User: What is the target, and where does the antibody sit on it?

Model: The target is NEQ179, possibly just one domain of it. The antibody Fv covers a patch of helices, strand and loops that mixes charged and hydrophobic side chains. All structures here are modeled, and the binding effects estimated from them have not been tested experimentally.

User: Here is the target: MDINEIRRHVMEGKAVIGTNKTLKLLKLGQLSAVVLAKNVPDYIKEDIEYYAKLSNIPVIQVDLFNDELGAALKKRFKVSVVGILK

Here is the starting Fv: VH: EVQLQQSGPGLVKPSQTLSLTCAISGDSVNTAFVRWNWIRQSPSRGLEWLGRTIYLFYWINDYAVSVKSRITINPDTSKNQFSLQLNSVTPEDTAVYYCARDGTRDILGEGKKPKFVWGQGTMVTVSS VL: QAVVTQPASVSGSPGQSITISCTGTSSSDIQYGELSWYQQHPGKAPKLIIYEYSKRPSGISYRFSGSKSGNTASLTISGLQAEDEANYYCSSRSSNMSFGGGTKVTVL

This is the structural model for those sequences.
Amino acid sequence: MDINEIRRHVMEGKAVIGTNKTLKLLKLGQLSAVVLAKNVPDYIKEDIEYYAKLSNIPVIQVDLFNDELGAALKKRFKVSVVGILK
Amino acid sequence: EVQLQQSGPGLVKPSQTLSLTCAISGDSVNTAFVRWNWIRQSPSRGLEWLGRTIYLFYWINDYAVSVKSRITINPDTSKNQFSLQLNSVTPEDTAVYYCARDGTRDILGEGKKPKFVWGQGTMVTVSS
Amino acid sequence: QAVVTQPASVSGSPGQSITISCTGTSSSDIQYGELSWYQQHPGKAPKLIIYEYSKRPSGISYRFSGSKSGNTASLTISGLQAEDEANYYCSSRSSNMSFGGGTKVTVL
């Protein structure tokens, strides 16, 4: 999965943005992937990786800081976590 | 091999604009996900990041708070370079100025380590 | 903006190991961001020697190692050599970079 594919999912409303929303849907088995910024806090990364392993879905950490990931997704705010919907 | 070659005047009068250019070889300024930085160094202030430009489907700039009102960084794809303009300089802007490349050519970064390449440095003195 | 502090100087004899500390003023700045180490010889541009707390770029000697514990990152130079005499800077970053004040390493 590349950044163009991630952007497309976000723009089509086929993604959720934010740690809490992503964790909630991840625990409910409603995600197909999770995307993390380079500087996501370790405790968030560990939580995401734990539940993603239970759901057998990929966790993709990109080489973009959260302000850069936000900008690449055309958001006016920093983005640390993106959940890709099934 | 990526190399950065700086150019620009070494002496600038107070209140004028400092302008520097960083020419790139071995890479393109519009390589996606690569950060093009300006950093300066002085004995009194040490190393100080000034800002960067990055291409993420469009050009995105970020500047240090201390210079944000006076600084512009511009990429130029036709000349394969990026520039620094710092307006209204004072003697406190006297420093060695560096351009620097940061990042990989891969959004994941896992197949290649970050490459932080520095230009040779340009001593800029702000004096009457 | 993360602010990091370093000792002004550290010295050691050839063959010894030395450690340079880099401490954040906020615990979140060292634990959640990227931290890098740069070496600078007089008259030259800085050079990246450690990134992401402990990773070495290609071409950097295994004598350089980095670690993090709590709010402190450390650069260790083992087997100290005369050529290691330089200034060393830590940098905490996201899109913005913050540099420590630098540590002069002297080889006795």
């Amino acid at each position: 999965m590349d950044i163009n594919e991630i952007r497309r999912h976000v723009m089509e409303g086929k993604a959720v943005i934010g740690t809490n929303k992503t964790l909630k849907l991840l625990k409910l088995g409603q995600l197909s992937a999770v995307v993390l910024a380079k500087n996501v806090p370790d405790y968030i990364k560990e939580d995401i990786e734990y539940y993603a392993k239970l759901s057998n879905i990929p966790v993709i950490q990109v080489d973009l800081f959260n302000d850069e990931l936000g900008a690449a997704l055309k958001k006016r705010f920093k983005v640390s976590v993106v959940g890709i919907l099934k | 091999e990526v190399q950065l070659q700086q150019s620009g005047p070494g002496l600038v009068k107070p209140s004028q604009t400092l302008s520097l250019t960083c020419a790139i070889s071995g890479d393109s300024v519009n390589t996606a996900f690569v950060r093009w930085n300006w950093i300066r160094q002085s004995p009194s202030r040490g190393l100080e990041w000034l800002g960067r430009t990055i291409y993420l489907f469009y050009w995105i700039n970020d500047y240090a708070v201390s210079v944000k009102s006076r600084i512009t960084i511009n990429p130029d794809t036709s000349k394969n370079q990026f520039s620094l303009q710092l307006n209204s300089v004072t003697p406190e802007d006297t420093a060695v100025y560096y351009c620097a490349r940061d990042g990989t050519r891969d959004i994941l970064g896992e197949g290649k380590k970050p490459k932080f390449v520095w230009g040779q440095g340009t001593m800029v003195t702000v004096s009457s | 903006q993360a602010v990091v502090t370093q000792p002004a100087s550290v010295s050691g004899s050839p063959g010894q190991s030395i450690t340079i500390s880099c401490t954040g003023t906020s615990s979140s700045d060292i634990q959640y961001g990227e931290l890098s180490w740069y070496q600078q010889h007089p008259g030259k541009a800085p050079k990246l020697i450690i990134y992401e707390y402990s990773k070495r770029p290609s071409g950097i000697s295994y004598r350089f190692s980095g670690s993090k514990s709590g709010n402190t990152a450390s650069l260790t130079i083992s087997g100290l050599q005369a050529e290691d005499e330089a200034n060393y800077y830590c940098s905490s970053r996201s899109s913005n970079m913050s540099f420590g004040g630098g540590t002069k390493v002297t080889v006795l």

How do I follow the trials?

Model: H: and L: mark the heavy and light chains, and target residues have no prefix. Numbering is sequential along each chain. Each trial mutates the best design so far, called the reference, and is compared with it.

User: What does L:E34I do?

Model: Predicted binding is essentially unchanged, so the reference stays. This CDR-L1 glutamate forms a salt bridge with K38, whereas isoleucine rests against K38, N39 and F65. The broader packing may offset the lost charge pair.

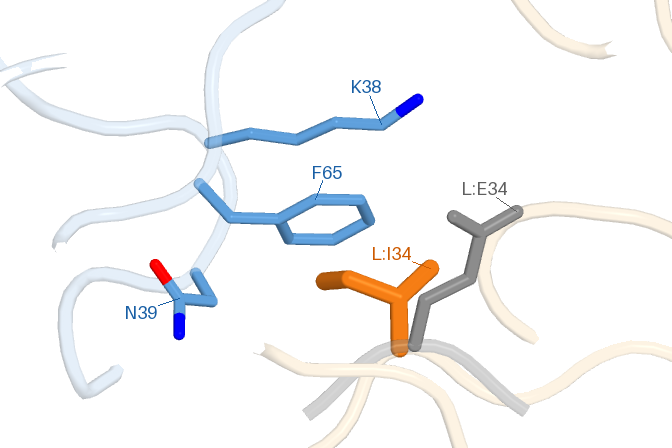
L:E34I beside K38, N39 and F65, with the old side chain gray, the new one orange and target residues blue. The close-ups each come from a single predicted structure, whose polar contacts are dashed; the discussion ignores those that don't recur across predictions.

User: And L:S95N?

Model: It ranks better and becomes the reference. Serine in CDR-L3 only grazes F65 and D67. Asparagine lies against D67 and hydrogen-bonds to it and N66, probably because its amide reaches farther than the hydroxyl.

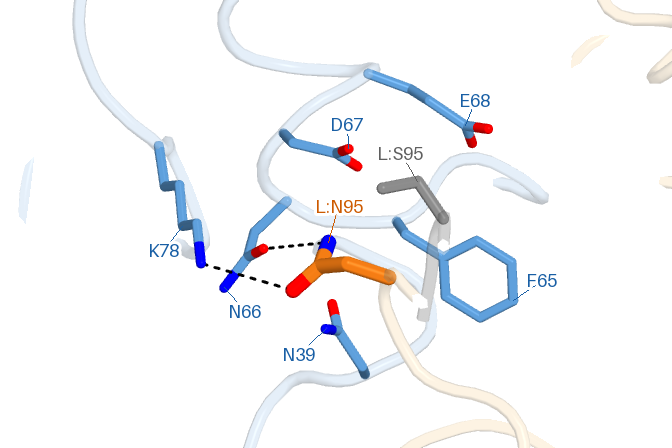
L:S95N with F65, N66, D67 and nearby target residues.

User: What about L:S94E, next door?

Model: Predicted binding is reduced, so serine stays. It hydrogen-bonds to N39, while glutamate does so only through its backbone. A small polar side chain seems to fit here better than a long charged one.

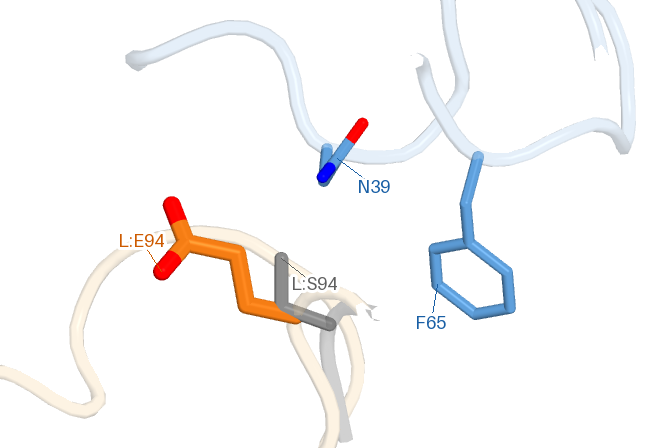
L:S94E beside N39 and F65.

User: How does H:D106L fare?

Model: It ranks worse and is dropped. The CDR-H3 aspartate has no stable contact, while leucine meets V62, D63 and L64, and H:T104 and the H:R105 backbone gain hydrogen bonds to D63. However, H:I107 loses its packing against I3 and V62 and its backbone bond with D63, which may outweigh those gains.

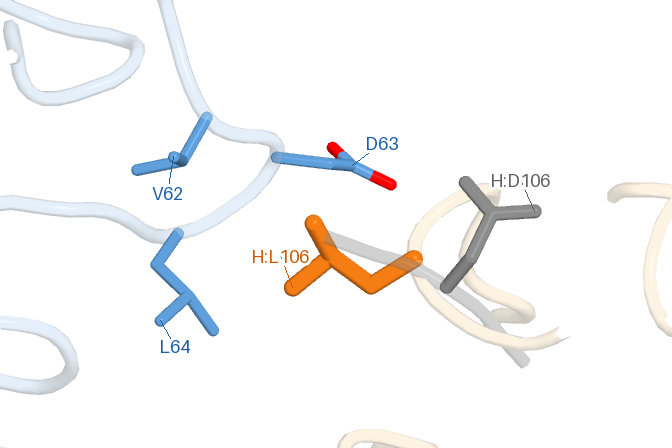
H:D106L beside V62, D63 and L64.

User: What about H:T104G, H:D106L and H:L108I together?

Model: Predicted binding is improved, and all three enter the reference. Glycine gives up a faint contact with D63. H:L106 touches D2 and takes over from H:I107, packing against I3 and V62 and pairing backbones with D63. Position H:108, previously peripheral, now contacts K38, Q61, V62 and D63 and pairs backbones with Q61. H:R105 gains a salt bridge with D63, though it nears the positive K38.

The loop appears to shift along the target's strand. Since H:D106L alone ranks worse, its value seems to depend on its neighbors.

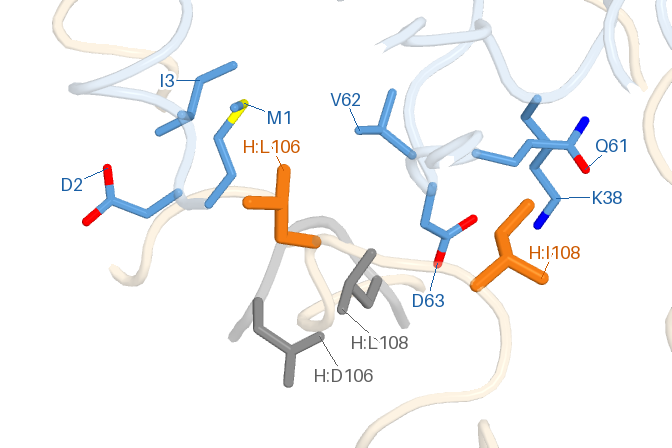
H:L108I and H:D106L near I3, K38, Q61, V62 and D63, with the old binder overlaid on the new pose.

User: What happens with H:Y58L, H:R105K and H:I108F?

Model: This trial ranks far worse, and none is kept. In CDR-H2, leucine loses the tyrosine's hydrogen bond to the A71 backbone. Lysine has a backbone bond to D63 in place of the salt bridge. Phenylalanine leaves the site around Q61 and touches D2, perhaps because its ring is too bulky, though any of the three could contribute to the drop.

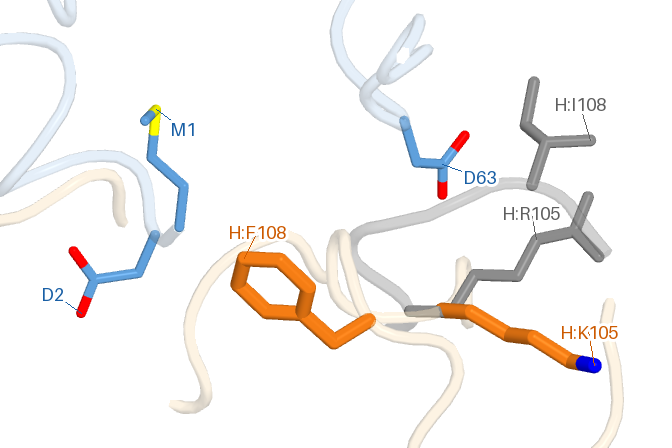
H:I108F and H:R105K near M1, D2 and D63, with the old binder overlaid on the new pose.

User: And H:Y58F with L:S94G?

Model: The pair is predicted to impair binding and is set aside. Phenylalanine rests on A71 instead of hydrogen-bonding to it, and glycine loses the bond to N39. Either missing hydroxyl could matter.

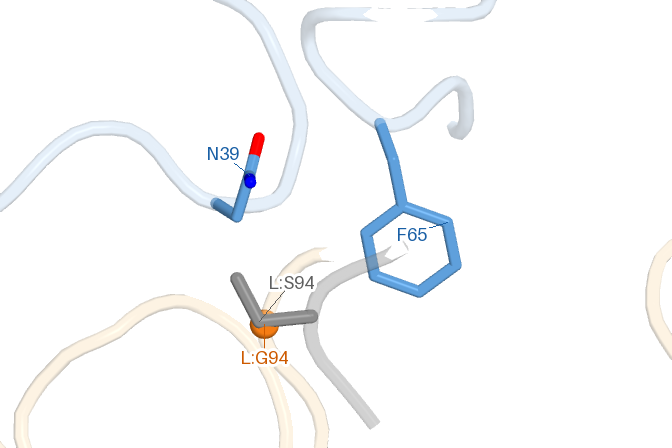
L:S94G beside N39 and F65.

User: And H:Y58F with H:I60Y?

Model: This pair ranks better and joins the reference. H:F58 trades the hydrogen bond for packing against A71 and A72. At H:60, isoleucine touches only A71, while tyrosine spans D67, E68 and A71. H:I54 also gains contact with E68, and H:L106 with L64, although H:F57 leaves R7. The rings plausibly cover this helix more fully, but neither mutation is tested alone.

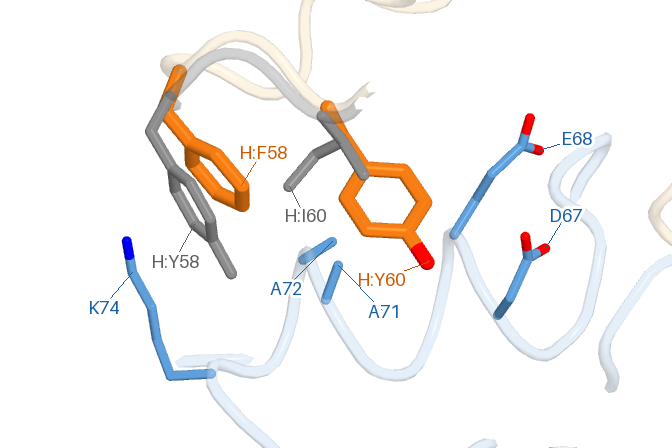
H:Y58F and H:I60Y beside D67, E68, A71, A72 and K74.

User: What do H:A32L, H:I107L and L:R93K do?

Model: They reduce predicted binding, so the reference stands. Position H:32 stays off the target, and H:107 touches the target's I60 either way. Lysine in CDR-L3 only brushes F65, where arginine packs, and contacts with A72 and L64 disappear. Looser packing may be the cost, despite a new hydrogen bond from H:Y60 to D67.

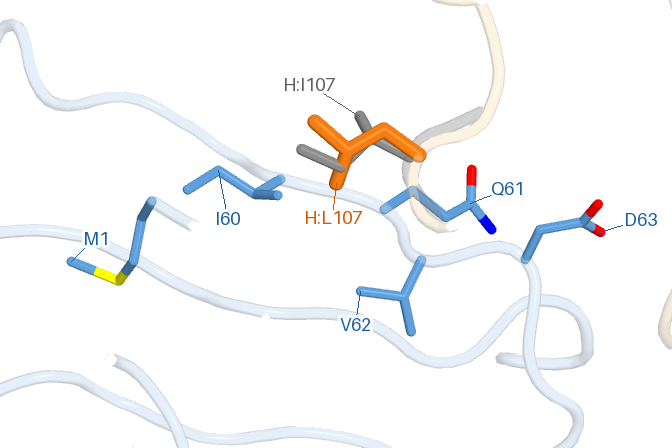
H:I107L near the target's I60, Q61, V62 and D63.

User: How about L:Q31G, L:R93K and L:S94E?

Model: The combination ranks worse and is not retained. Position L:31 still only skims D42, and this time lysine keeps the packing against F65. Glutamate loses the N39 hydrogen bond, and H:I54 leaves E68. L:S94E is a likely contributor, since it also ranks worse alone.

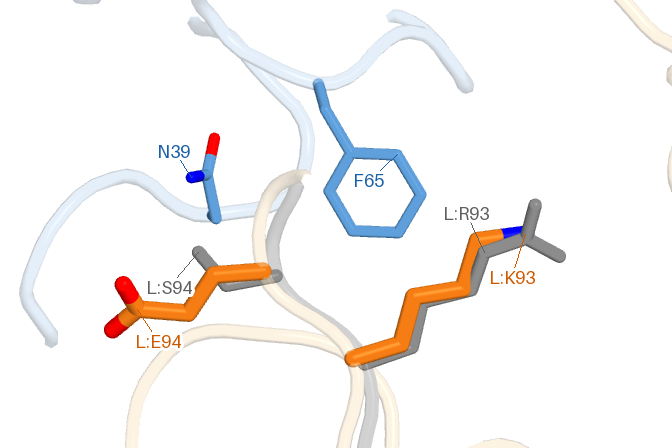
L:S94E and L:R93K beside N39 and F65.

User: What comes of H:F57L with H:I108D?

Model: Predicted binding is greatly reduced, and both are discarded. Leucine loses the phenylalanine's contact with I3 and scarcely reaches N4. Aspartate loses all of the isoleucine's packing and its backbone bond to Q61. The H:R105 salt bridge also goes, as does the contact of H:L106 with I3. A carboxylate probably suits this spot poorly, with hydrophobic V62 and acidic D63 nearby.

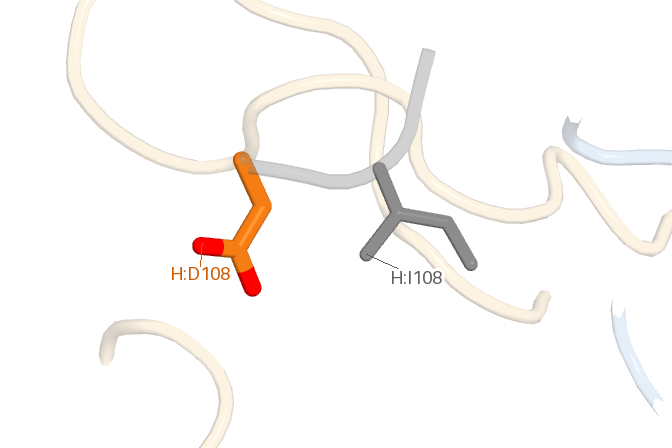
H:I108D with the old binder overlaid on the new pose and no target residue close enough to draw.

User: And L:Q31G alone?

Model: It ranks about the same, leaving the reference in place. Glutamine hardly reaches D42 and glycine has no steady contact, so there seems little to lose.

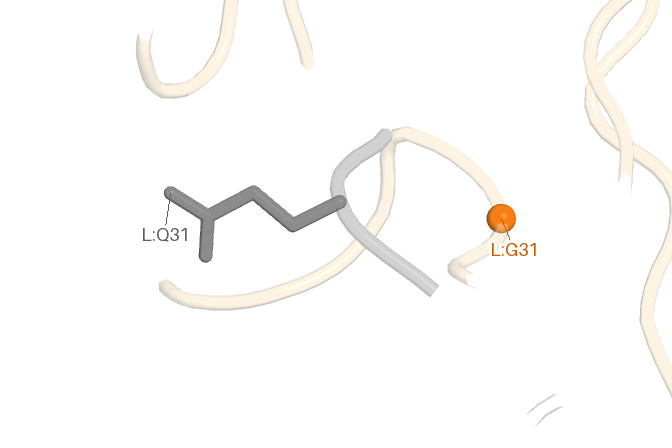
L:Q31G with the old binder overlaid on the new pose and no target residue within drawing range.

User: What about H:Y60F with H:G103A?

Model: They are predicted to impair binding and are left out. Phenylalanine covers the same helix residues as tyrosine, and alanine, like glycine, only grazes D63. However, H:R105 exchanges its packing and salt bridge with D63 for a backbone bond. The added methyl might disturb CDR-H3, but the lost hydroxyl could matter too.

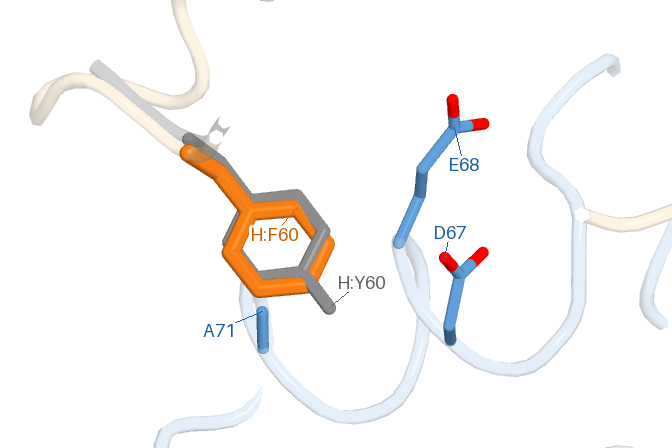
H:Y60F beside D67, E68 and A71.

User: And H:Y60K with L:Q31H?

Model: This trial ranks worse, so neither carries forward. Lysine keeps the tyrosine's packing partners and adds a salt bridge to D67, while histidine turns a faint contact with D42 into a hydrogen bond. H:R52 loses packing against E68, but the contacts do not clearly explain the result.

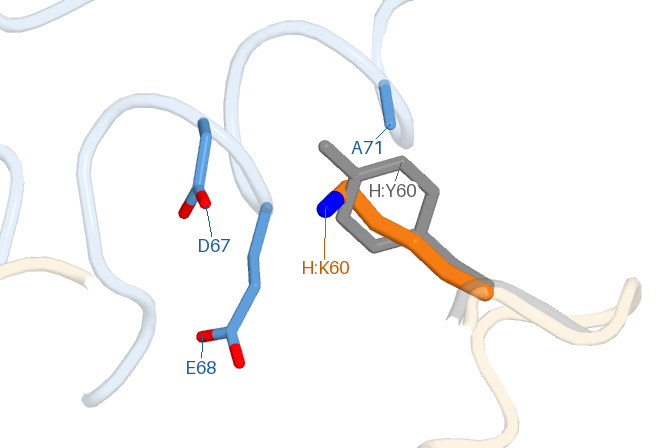
H:Y60K beside D67, E68 and A71.

User: What does H:F57I do?

Model: Predicted binding is about unchanged, and phenylalanine stays. Its ring leans on I3, whereas isoleucine makes no lasting contact, suggesting that this CDR-H2 contact contributes little.

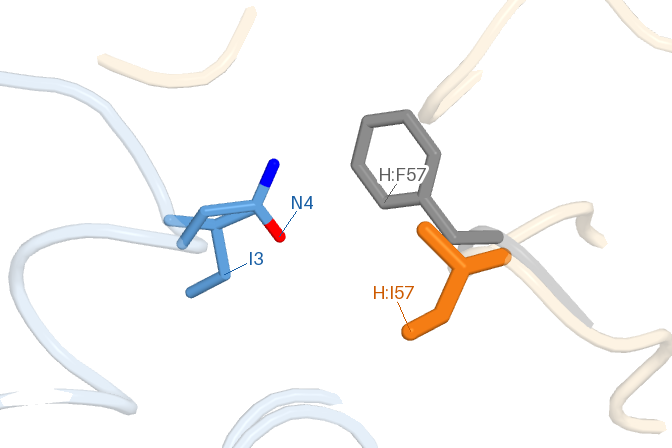
H:F57I near I3 and N4.

User: How does L:Y32R fare?

Model: It ranks about level with the reference and is not adopted. Arginine keeps the tyrosine's contact with P41, lies against N39 and hydrogen-bonds to its backbone. Other hydrogen bonds form to D42 and D67, but L:E52 loses its salt bridge with K38. The gains and losses may cancel.

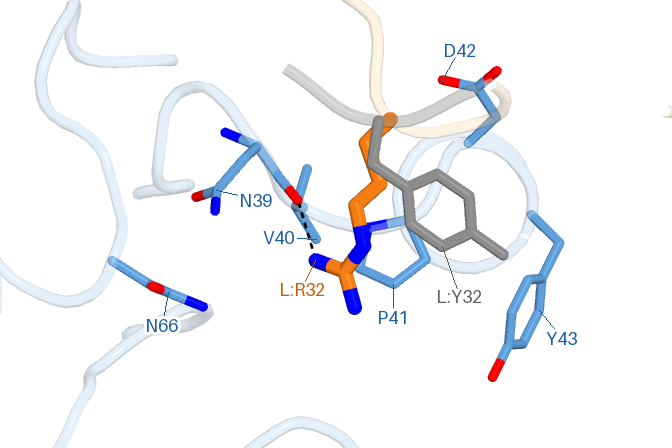
L:Y32R with N39, P41, D42 and nearby target residues.

User: Which design is best overall?

Model: The one carrying L:S95N, H:T104G, H:D106L, H:L108I, H:Y58F and H:I60Y. It ranks far better than the start, and its interface is predicted with confidence.

Its sequence is: VH: EVQLQQSGPGLVKPSQTLSLTCAISGDSVNTAFVRWNWIRQSPSRGLEWLGRTIYLFFWYNDYAVSVKSRITINPDTSKNQFSLQLNSVTPEDTAVYYCARDGGRLIIGEGKKPKFVWGQGTMVTVSS VL: QAVVTQPASVSGSPGQSITISCTGTSSSDIQYGELSWYQQHPGKAPKLIIYEYSKRPSGISYRFSGSKSGNTASLTISGLQAEDEANYYCSSRSNNMSFGGGTKVTVL

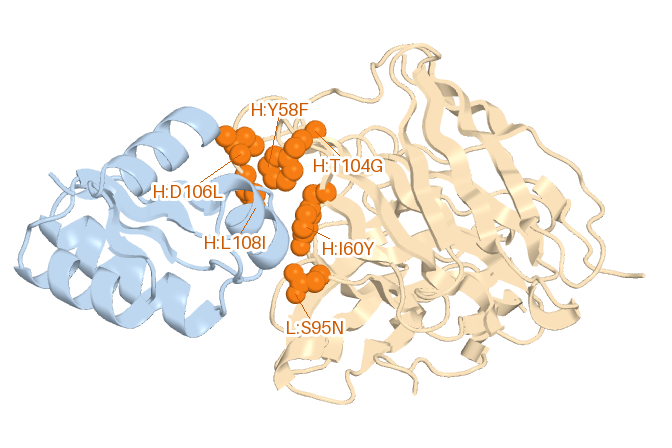
The whole final complex, with the target pale blue, the binder pale orange and side chains that differ from the start as orange spheres.

User: What does this target want from a binder?

Model: The predictions favor aliphatic side chains at H:106 and H:108, whose backbones pair with D63 and Q61, in combination with glycine at H:104. They favor phenylalanine at H:58 together with tyrosine at H:60 over the helix from D67 to A72. Compact polar residues suit CDR-L3, with L:S94 bonding to N39, and L:N95 to N66, D67 and K78.

Salt bridges surround these contacts. H:R105 pairs with D63, and every trial that loses this bridge ranks worse, though always alongside other changes. H:R35 and H:R52 meet the acidic helix, L:E52 meets K38 and L:K68 meets D42, but no trial mutates these.

Positions L:31, L:32, L:34 and H:57 tolerate the single mutations tried. The predictions disfavor glutamate at L:94, H:D106L on its own and, most strongly, the combinations that put phenylalanine or aspartate at H:108.